Substitutions in a minibinder against GrpE

The target was protein GrpE from Acidithiobacillus ferrooxidans.

Target sequence: MNEEKEESPSTEAEGAGAEVVNWEERAETYRNDYLRALADIENLRKRHEKQVEDARNYAVDRFARELLPVVDSLELALASPVEGAESIALLRQGLENTLTLFAKALGKAGIAPIEMGEGRFDPHLHQAIAMVETEGEANRVLAVHQKGYVMHDRLLRPSMVSVSKAPKAAQ

Starting binder sequence: SSEEEALRAIEEFLRRLERFLRGNEEFIREPEEMARNTDPDSERYRRLRERIEFRRDFHRDLLEIFERFREFLRRFR

Predicted complex (target, then binder):
């Protein structure tokens, strides 16, 4: 008989007239703990997603960082003049085939060169390393000194370019 | 001369290619390590294996290219 009337709520036995309030306070505490746990899970999920994205970016960046300088040197070799060097012209065909192989490797990683488009300077894609006065339209890309690259929708490195500017004609 | 300048540029390319080839084994090993932590029945595992195979084939092709160009350039020493 005594077992049924006093043992269920120990907190209620300590506070007479607070039995209903104690039950509501306990329920609210559990609810708040539950909501806090949900927030912690969401924060852990966001941290995990960030860690995965950072690891993916690091792996692509390192491969590209080591492959792109090799591609750059190959392109410089292809830009060398060949007139009067017919034996070197035969090597040029091999170099061009090799560049195709590199382009395929970069493409499988989702990496593509930045297209010139209409030739207008775009600070999101280009880095101006020289400004050259010209009679033509200002803000045009005049030369690409090193190709930039994108991976899907992310910039890996900008193109290093020379950009036109207006002459200082009216002083 | 223009021939000497072209040969020098090609030699620089070969030096950079050789350096890349020496480090390229790590680019194969890294996805292998990721694959060990991935469910072998998953699509992610299949893509990692494809990447490993591609990088091994790429490395083999580059070694062959390197040796061919090095042998050809010996004619200009």
């Amino acid at each position: 008989m005594n077992e049924e009337k006093e043992e269920s709520p120990s907190t209620e036995a300590e506070g007479a007239g607070a039995e209903v309030v104690n039950w509501e306070e306990r329920a609210e505490t559990y609810r708040n703990d539950y909501l806090r746990a949900l927030a912690d899970i969401e924060n852990l999920r966001k941290r995990h997603e960030k860690q995965v994205e950072d690891a993916r970016n690091y792996a692509v960046d390192r491969f590209a960082r080591e492959l792109l300088p090799v591609v750059d040197s190959l392109e410089l070799a292809l830009a060398s003049p060949v007139e009067g060097a017919e034996s070197i012209a035969l090597l040029r065909q091999g170099l061009e085939n090799t560049l195709t192989l590199f382009a395929k490797a970069l493409g499988k990683a989702g990496i593509a060169p930045i297209e010139m488009g209409e030739g207008r300077f775009d600070p999101h894609l280009h880095q101006a390393i020289a400004m050259v006065e010209t009679e033509g339209e200002a803000n045009r890309v005049l030369a690409v000194h090193q190709k930039g690259y994108v991976m899907h929708d992310r910039l890996l490195r900008p193109s290093m370019v020379s950009v036109s500017k207006a002459p200082k004609a009216a002083q | 001369s223009s021939e000497e300048e072209a040969l020098r540029a090609i030699e620089e390319f070969l030096r950079r290619l050789e350096r890349f080839l020496r480090g390229n084994e790590e680019f194969i090993r890294e996805p292998e390590e990721m694959a060990r932590n991935t469910d072998p029945d998953s699509e992610r595992y299949r893509r990692l294996r494809e990447r490993i195979e591609f990088r091994r084939d790429f490395h083999r092709d580059l070694l062959e290219i390197f040796e061919r160009f090095r042998e050809f350039l010996r004619r200009f020493r």

Nothing was measured in a lab: every structure was predicted, and each effect was judged from the computed interface.

The first variant made the substitution E26D in helix 1 of the binder, where E26 formed a salt bridge with target R62. It ranked about level with the starting design, which remained the incumbent. Aspartate kept the negative charge on a shorter side chain but made no lasting contact with the target, so this salt bridge probably contributed little.

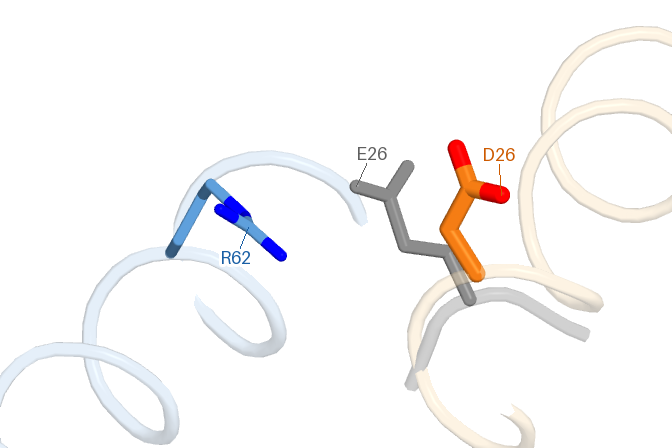
E26D beside target R62, with the old side chain in gray, the new one in orange and the target residue in blue. The close-ups each come from a single predicted structure, whose polar contacts are dashed; the text goes by what most predictions agree on, which may be fewer bonds.

F27A changed the next residue along helix 1, a phenylalanine that lay against target R62, F63 and E66. Predicted affinity decreased. Alanine had no stable contact with the target, and the bridge from binder E26 to target R62 was lost too, although binder F54 gained contact with target F63. The ring likely supplied packing that a methyl group could not replace.

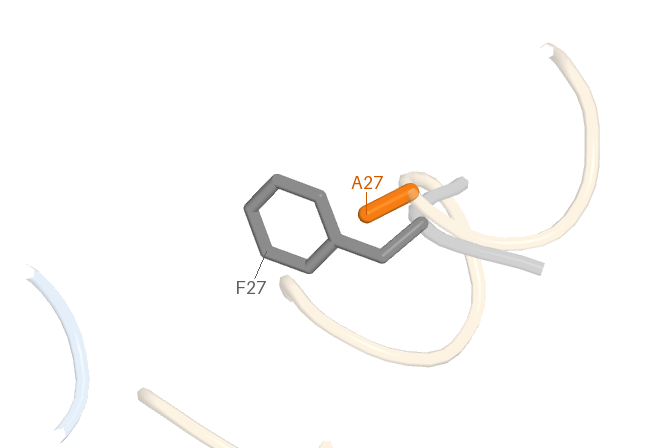
F27A, with the old binder laid onto the new pose and no target residue near enough to draw.

Near the start of helix 1, E3W replaced a glutamate that touched target A85. The variant was predicted to bind far worse. The tryptophan rested on target L91, and the binder adopted a different pose. A new hydrophobic contact may be poor compensation when it comes with a rearrangement of the interface.

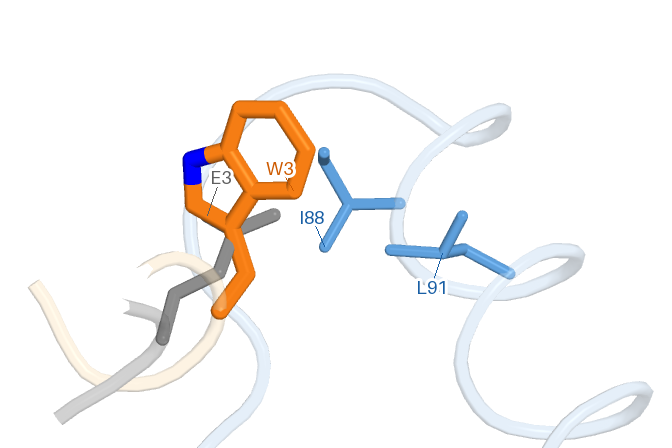
E3W with target I88 and L91, the old binder laid onto the new pose.

R51W, in helix 2, replaced an arginine that had no consistent contact with the target. This variant ranked higher and became the incumbent. The tryptophan packed against target A59, V60 and F63, a nonpolar patch that probably suited its broad ring better than a charged side chain. Elsewhere, binder M34 and T38 reached target V52 and binder R44 met target E49, while binder F27 lost target F63. Some of the benefit may have come from those added contacts.

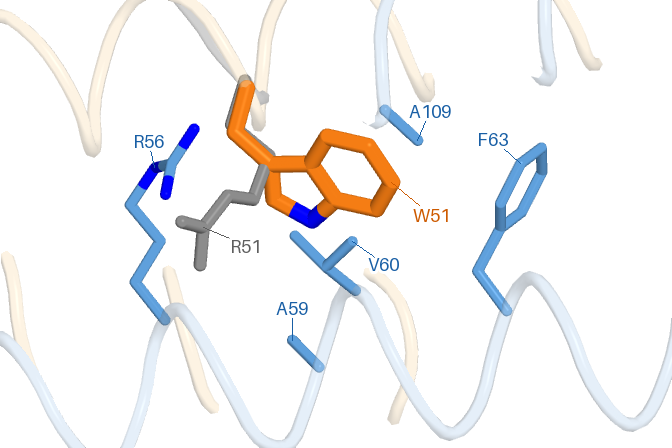
R51W with target R56, A59, V60, F63 and A109, the old binder laid onto the new pose.

With R51W carried forward, N24W changed a helix 1 asparagine that made no lasting target contact. Predicted affinity was much lower. The tryptophan found no partner on the target either, while binder M34 and T38 lost target V52 and binder R44 lost its packing with target E53. The added bulk may have disturbed the binder's own shape, an indirect way to damage an interface.

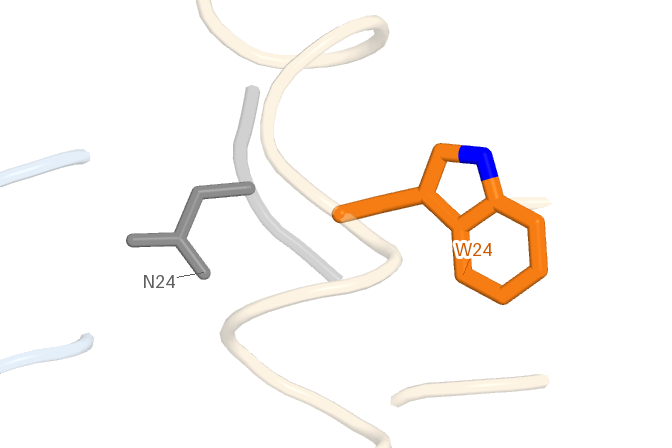
N24W, with the old binder laid onto the new pose and no target residue within drawing range.

L17F exchanged a helix 1 leucine that sat against target V70 for an aromatic residue. It ranked far below the incumbent. The phenylalanine kept target V70 and added target F102, but binder M34 lost target V52 and binder F58 lost target L101. The larger ring plausibly crowded a site that leucine already fitted, shifting the packing elsewhere.

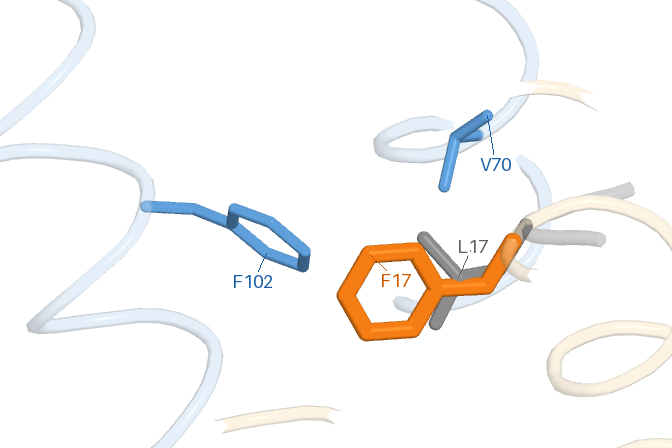
L17F with target V70 and F102.

F20A substituted a helix 1 phenylalanine that nestled among target F63, E66, L67 and V70. Predicted affinity decreased sharply. The binder could no longer be placed on the target with confidence, so no new contacts could be read. Removing the ring presumably left a central, mostly hydrophobic site unfilled.

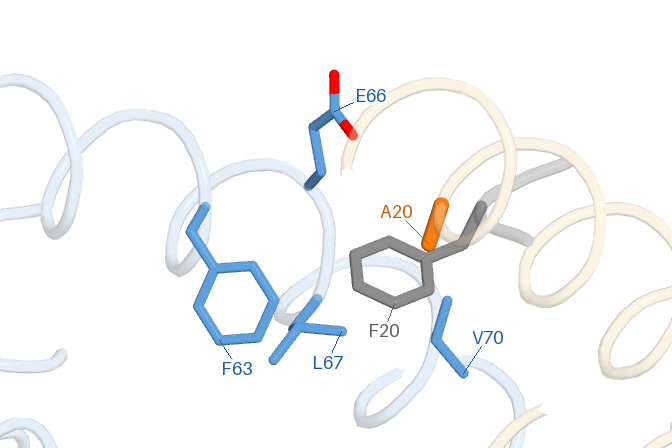
F20A with target F63, E66, L67 and V70.

In helix 2, R47H replaced an arginine that formed a salt bridge with target E53. The result was predicted to bind worse. Histidine made a hydrogen bond to target R56 instead, and binder M34 and T38 came away from target V52. Being shorter and mostly uncharged, histidine probably could not stand in for arginine opposite the acidic residue.

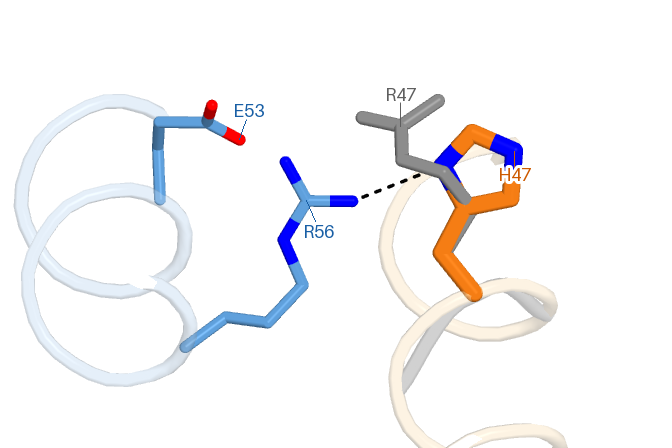
R47H with target E53 and R56.

E3F returned to binder position 3, where the glutamate in the incumbent now lay against target I88. This variant ranked much lower. Phenylalanine also touched target I88, but binder L7 lost that same partner, and binder M34 and T38 lost target V52. A salt bridge appeared between binder E30 and target R62. As with tryptophan, an aromatic ring here seemed to unsettle the way the binder sat.

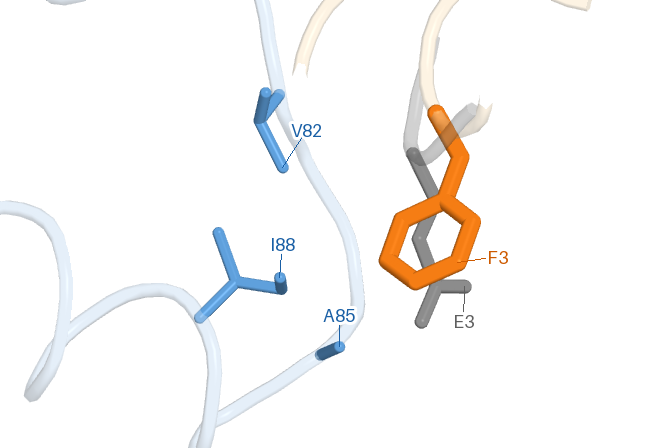
E3F with target V82, A85 and I88.

F20S put a small polar residue in place of the binder ring that contacted target F63, E66, L67 and V70. Predicted affinity was far lower, and the modelled complex was too uncertain to interpret. Alanine and serine differ in polarity yet gave the same result, which points to the missing large hydrophobic side chain as the likely cause.

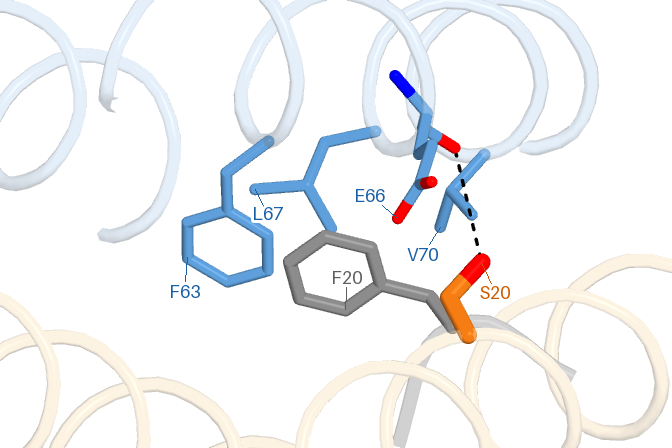
F20S with target F63, E66, L67 and V70.

E3P introduced proline at the helix 1 glutamate that touched target I88. It ranked lower than the incumbent. Proline only grazed target E83, while binder R44 gained a salt bridge with target E49 and binder F72 gained contact with target S87. The penalty was milder than with the aromatic residues. Glutamate may have been useful because a negative charge tends to stabilize the start of a helix, something none of these replacements offered.

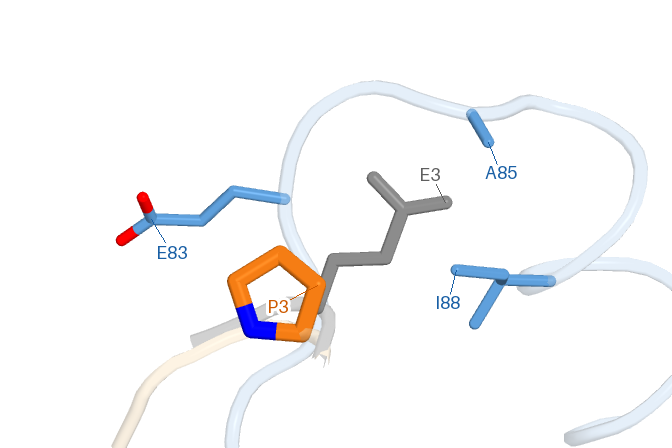
E3P with target E83, A85 and I88.

L17I swapped the binder leucine resting on target V70 for its isomer. The variant was predicted to bind much worse. Isoleucine, which branches closer to the backbone, made only glancing contact with target V70. Taken with L17F, this suggested that the site depended on the shape of leucine and that hydrophobicity alone was insufficient.

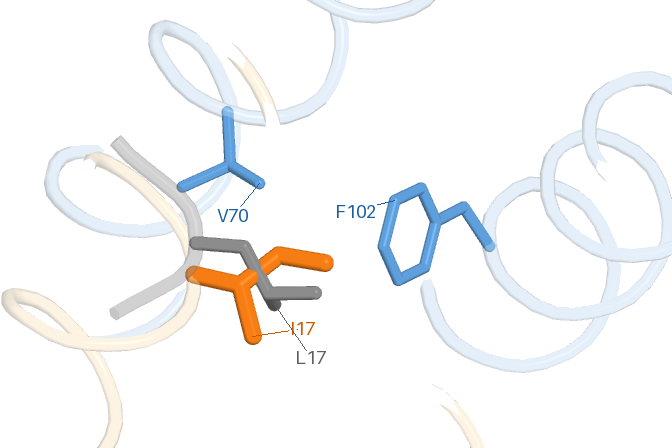
L17I with target V70 and F102.

F58Q changed a helix 2 phenylalanine surrounded by target F63, L67, L101, F102 and A105. Predicted affinity decreased greatly, and no reliable binding arrangement emerged. Those target residues form a nonpolar surface, which a flexible, polar glutamine would probably cover poorly while finding few hydrogen bond partners.

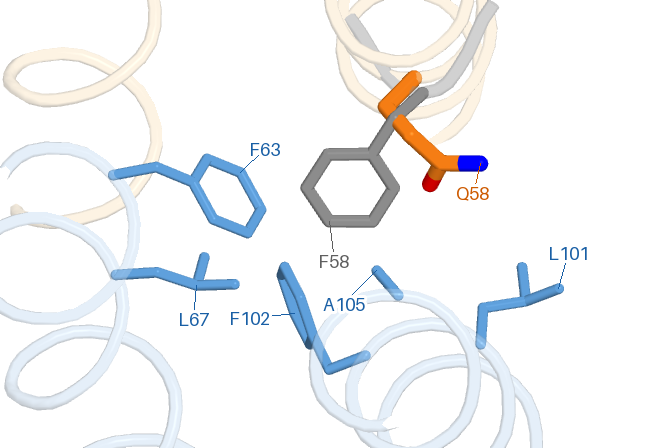
F58Q with target F63, L67, L101, F102 and A105.

W51I replaced the binder tryptophan that covered target A59, V60 and F63. The variant ranked lower. Isoleucine held no persistent target contact, and the contacts of binder M34 and T38 with target V52, and of binder R44 with target E49, disappeared. Gains elsewhere, including the return of binder F27 to target F63, did not compensate. Since neither arginine nor isoleucine engaged the patch, the combined reach and flat surface of tryptophan were likely what mattered.

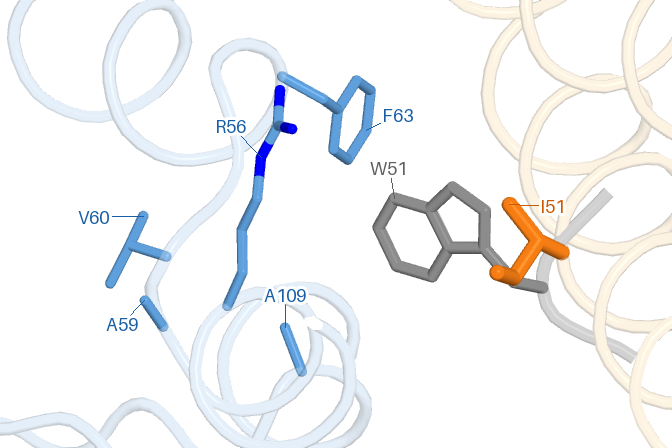
W51I with target R56, A59, V60, F63 and A109.

L62S placed a serine in helix 2 where leucine had packed against target F102. Predicted affinity increased, and the variant became the incumbent. Serine only brushed target F102. Binder L17 now reached that ring, and binder R16 formed a hydrogen bond to the backbone of target P69, while binder F13 lost target F102 and binder F58 lost target L101. A smaller residue may have let helix 1 settle differently, but this mix of gains and losses does not clearly explain the result.

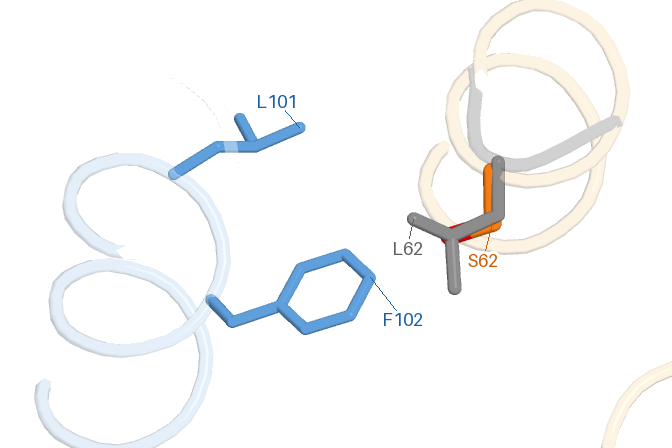
L62S with target L101 and F102.

On the binder carrying R51W+L62S, R47I replaced the arginine that bridged to target E53 and lay against the similarly charged target R56. Predicted affinity was lower. Isoleucine packed with target V52 and R56, and binder E30 and M34 gained contacts with target Y58. However, the E53 bridge was gone, along with hydrogen bonds from binder N37 and R44 to target H48 and E49, respectively. Together with R47H, this implied that the salt bridge was worth more than relief from the nearby positive charge.

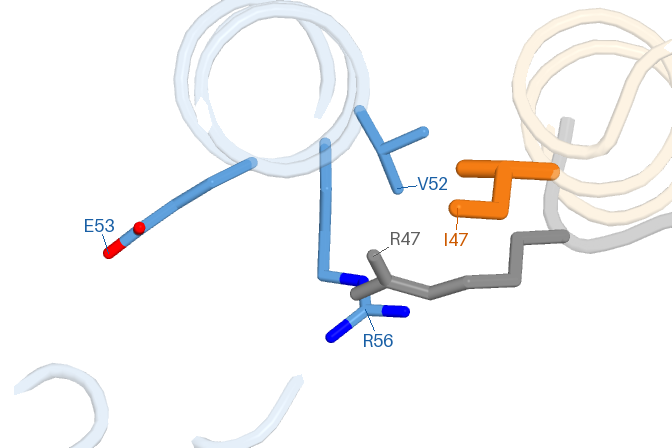
R47I with target V52, E53 and R56.

A6F enlarged a helix 1 alanine that only skimmed target S80 and V82. The variant was predicted to bind better and took over as the incumbent. The ring lay among target V82, I88, L91, R92 and L95, apparently filling a largely hydrophobic hollow that alanine had left open. Binder R16, F58 and F72 also gained packing with target P69, L101 and L90, respectively, while binder F13 lost target S73 and binder F20 lost target V70.

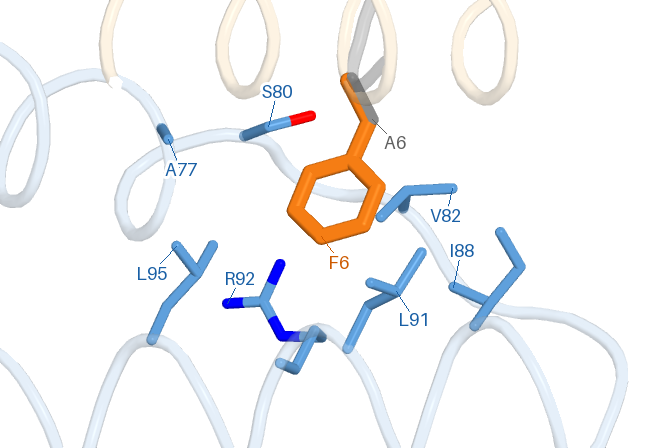
A6F with target A77, S80, V82, I88, L91, R92 and L95.

With A6F also retained, I65V trimmed a helix 2 isoleucine that touched target T98. Predicted affinity was essentially unchanged, and the incumbent stayed. Valine kept the same partner, while binder F13 regained target S73 and binder F58 lost target L101. Either branched side chain seemed sufficient at this site.

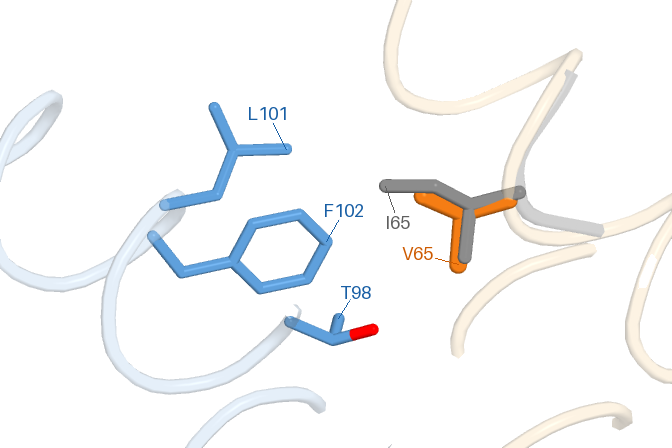
I65V with target T98, L101 and F102.

The best design overall carried A6F+R51W+L62S. It ranked far higher than the starting binder, and its interface was predicted with confidence.

Final binder sequence: SSEEEFLRAIEEFLRRLERFLRGNEEFIREPEEMARNTDPDSERYRRLREWIEFRRDFHRDSLEIFERFREFLRRFR

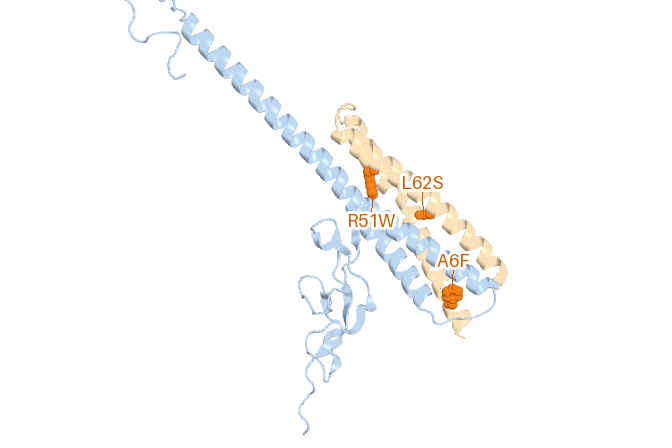
The whole final complex, with the target in pale blue, the binder in pale orange and the side chains that differ from the start as orange spheres.

Against this target, the predictions favored a long hydrophobic face built from both binder helices. At its center, binder F20 and F58 covered the region around target F63 and L67, and the smaller or polar replacements tried there were very costly. Binder F27 added useful aromatic packing beside them. Large rings were also favored at binder position 51, where tryptophan met target A59, V60 and F63, and at position 6, where phenylalanine met the patch around target I88, L91 and L95. Binder I10, F13, F54, F69, F72 and F76 lined the interface as well, but were never substituted, so their individual importance remained untested.

Other binder positions had their own preferences. The predictions favored leucine at 17 against target V70, arginine at 47 opposite target E53, glutamate at 3, and a small serine over leucine at 62 near target F102. They tolerated a slightly shorter side chain at binder positions 26 and 65. They argued against aromatic residues at binder positions 3, 17 and 24, proline at 3, isoleucine at 17 or 51, and giving up the salt bridge at 47. Added bulk raised predicted affinity only where a side chain with little or no target contact could grow into a nonpolar patch.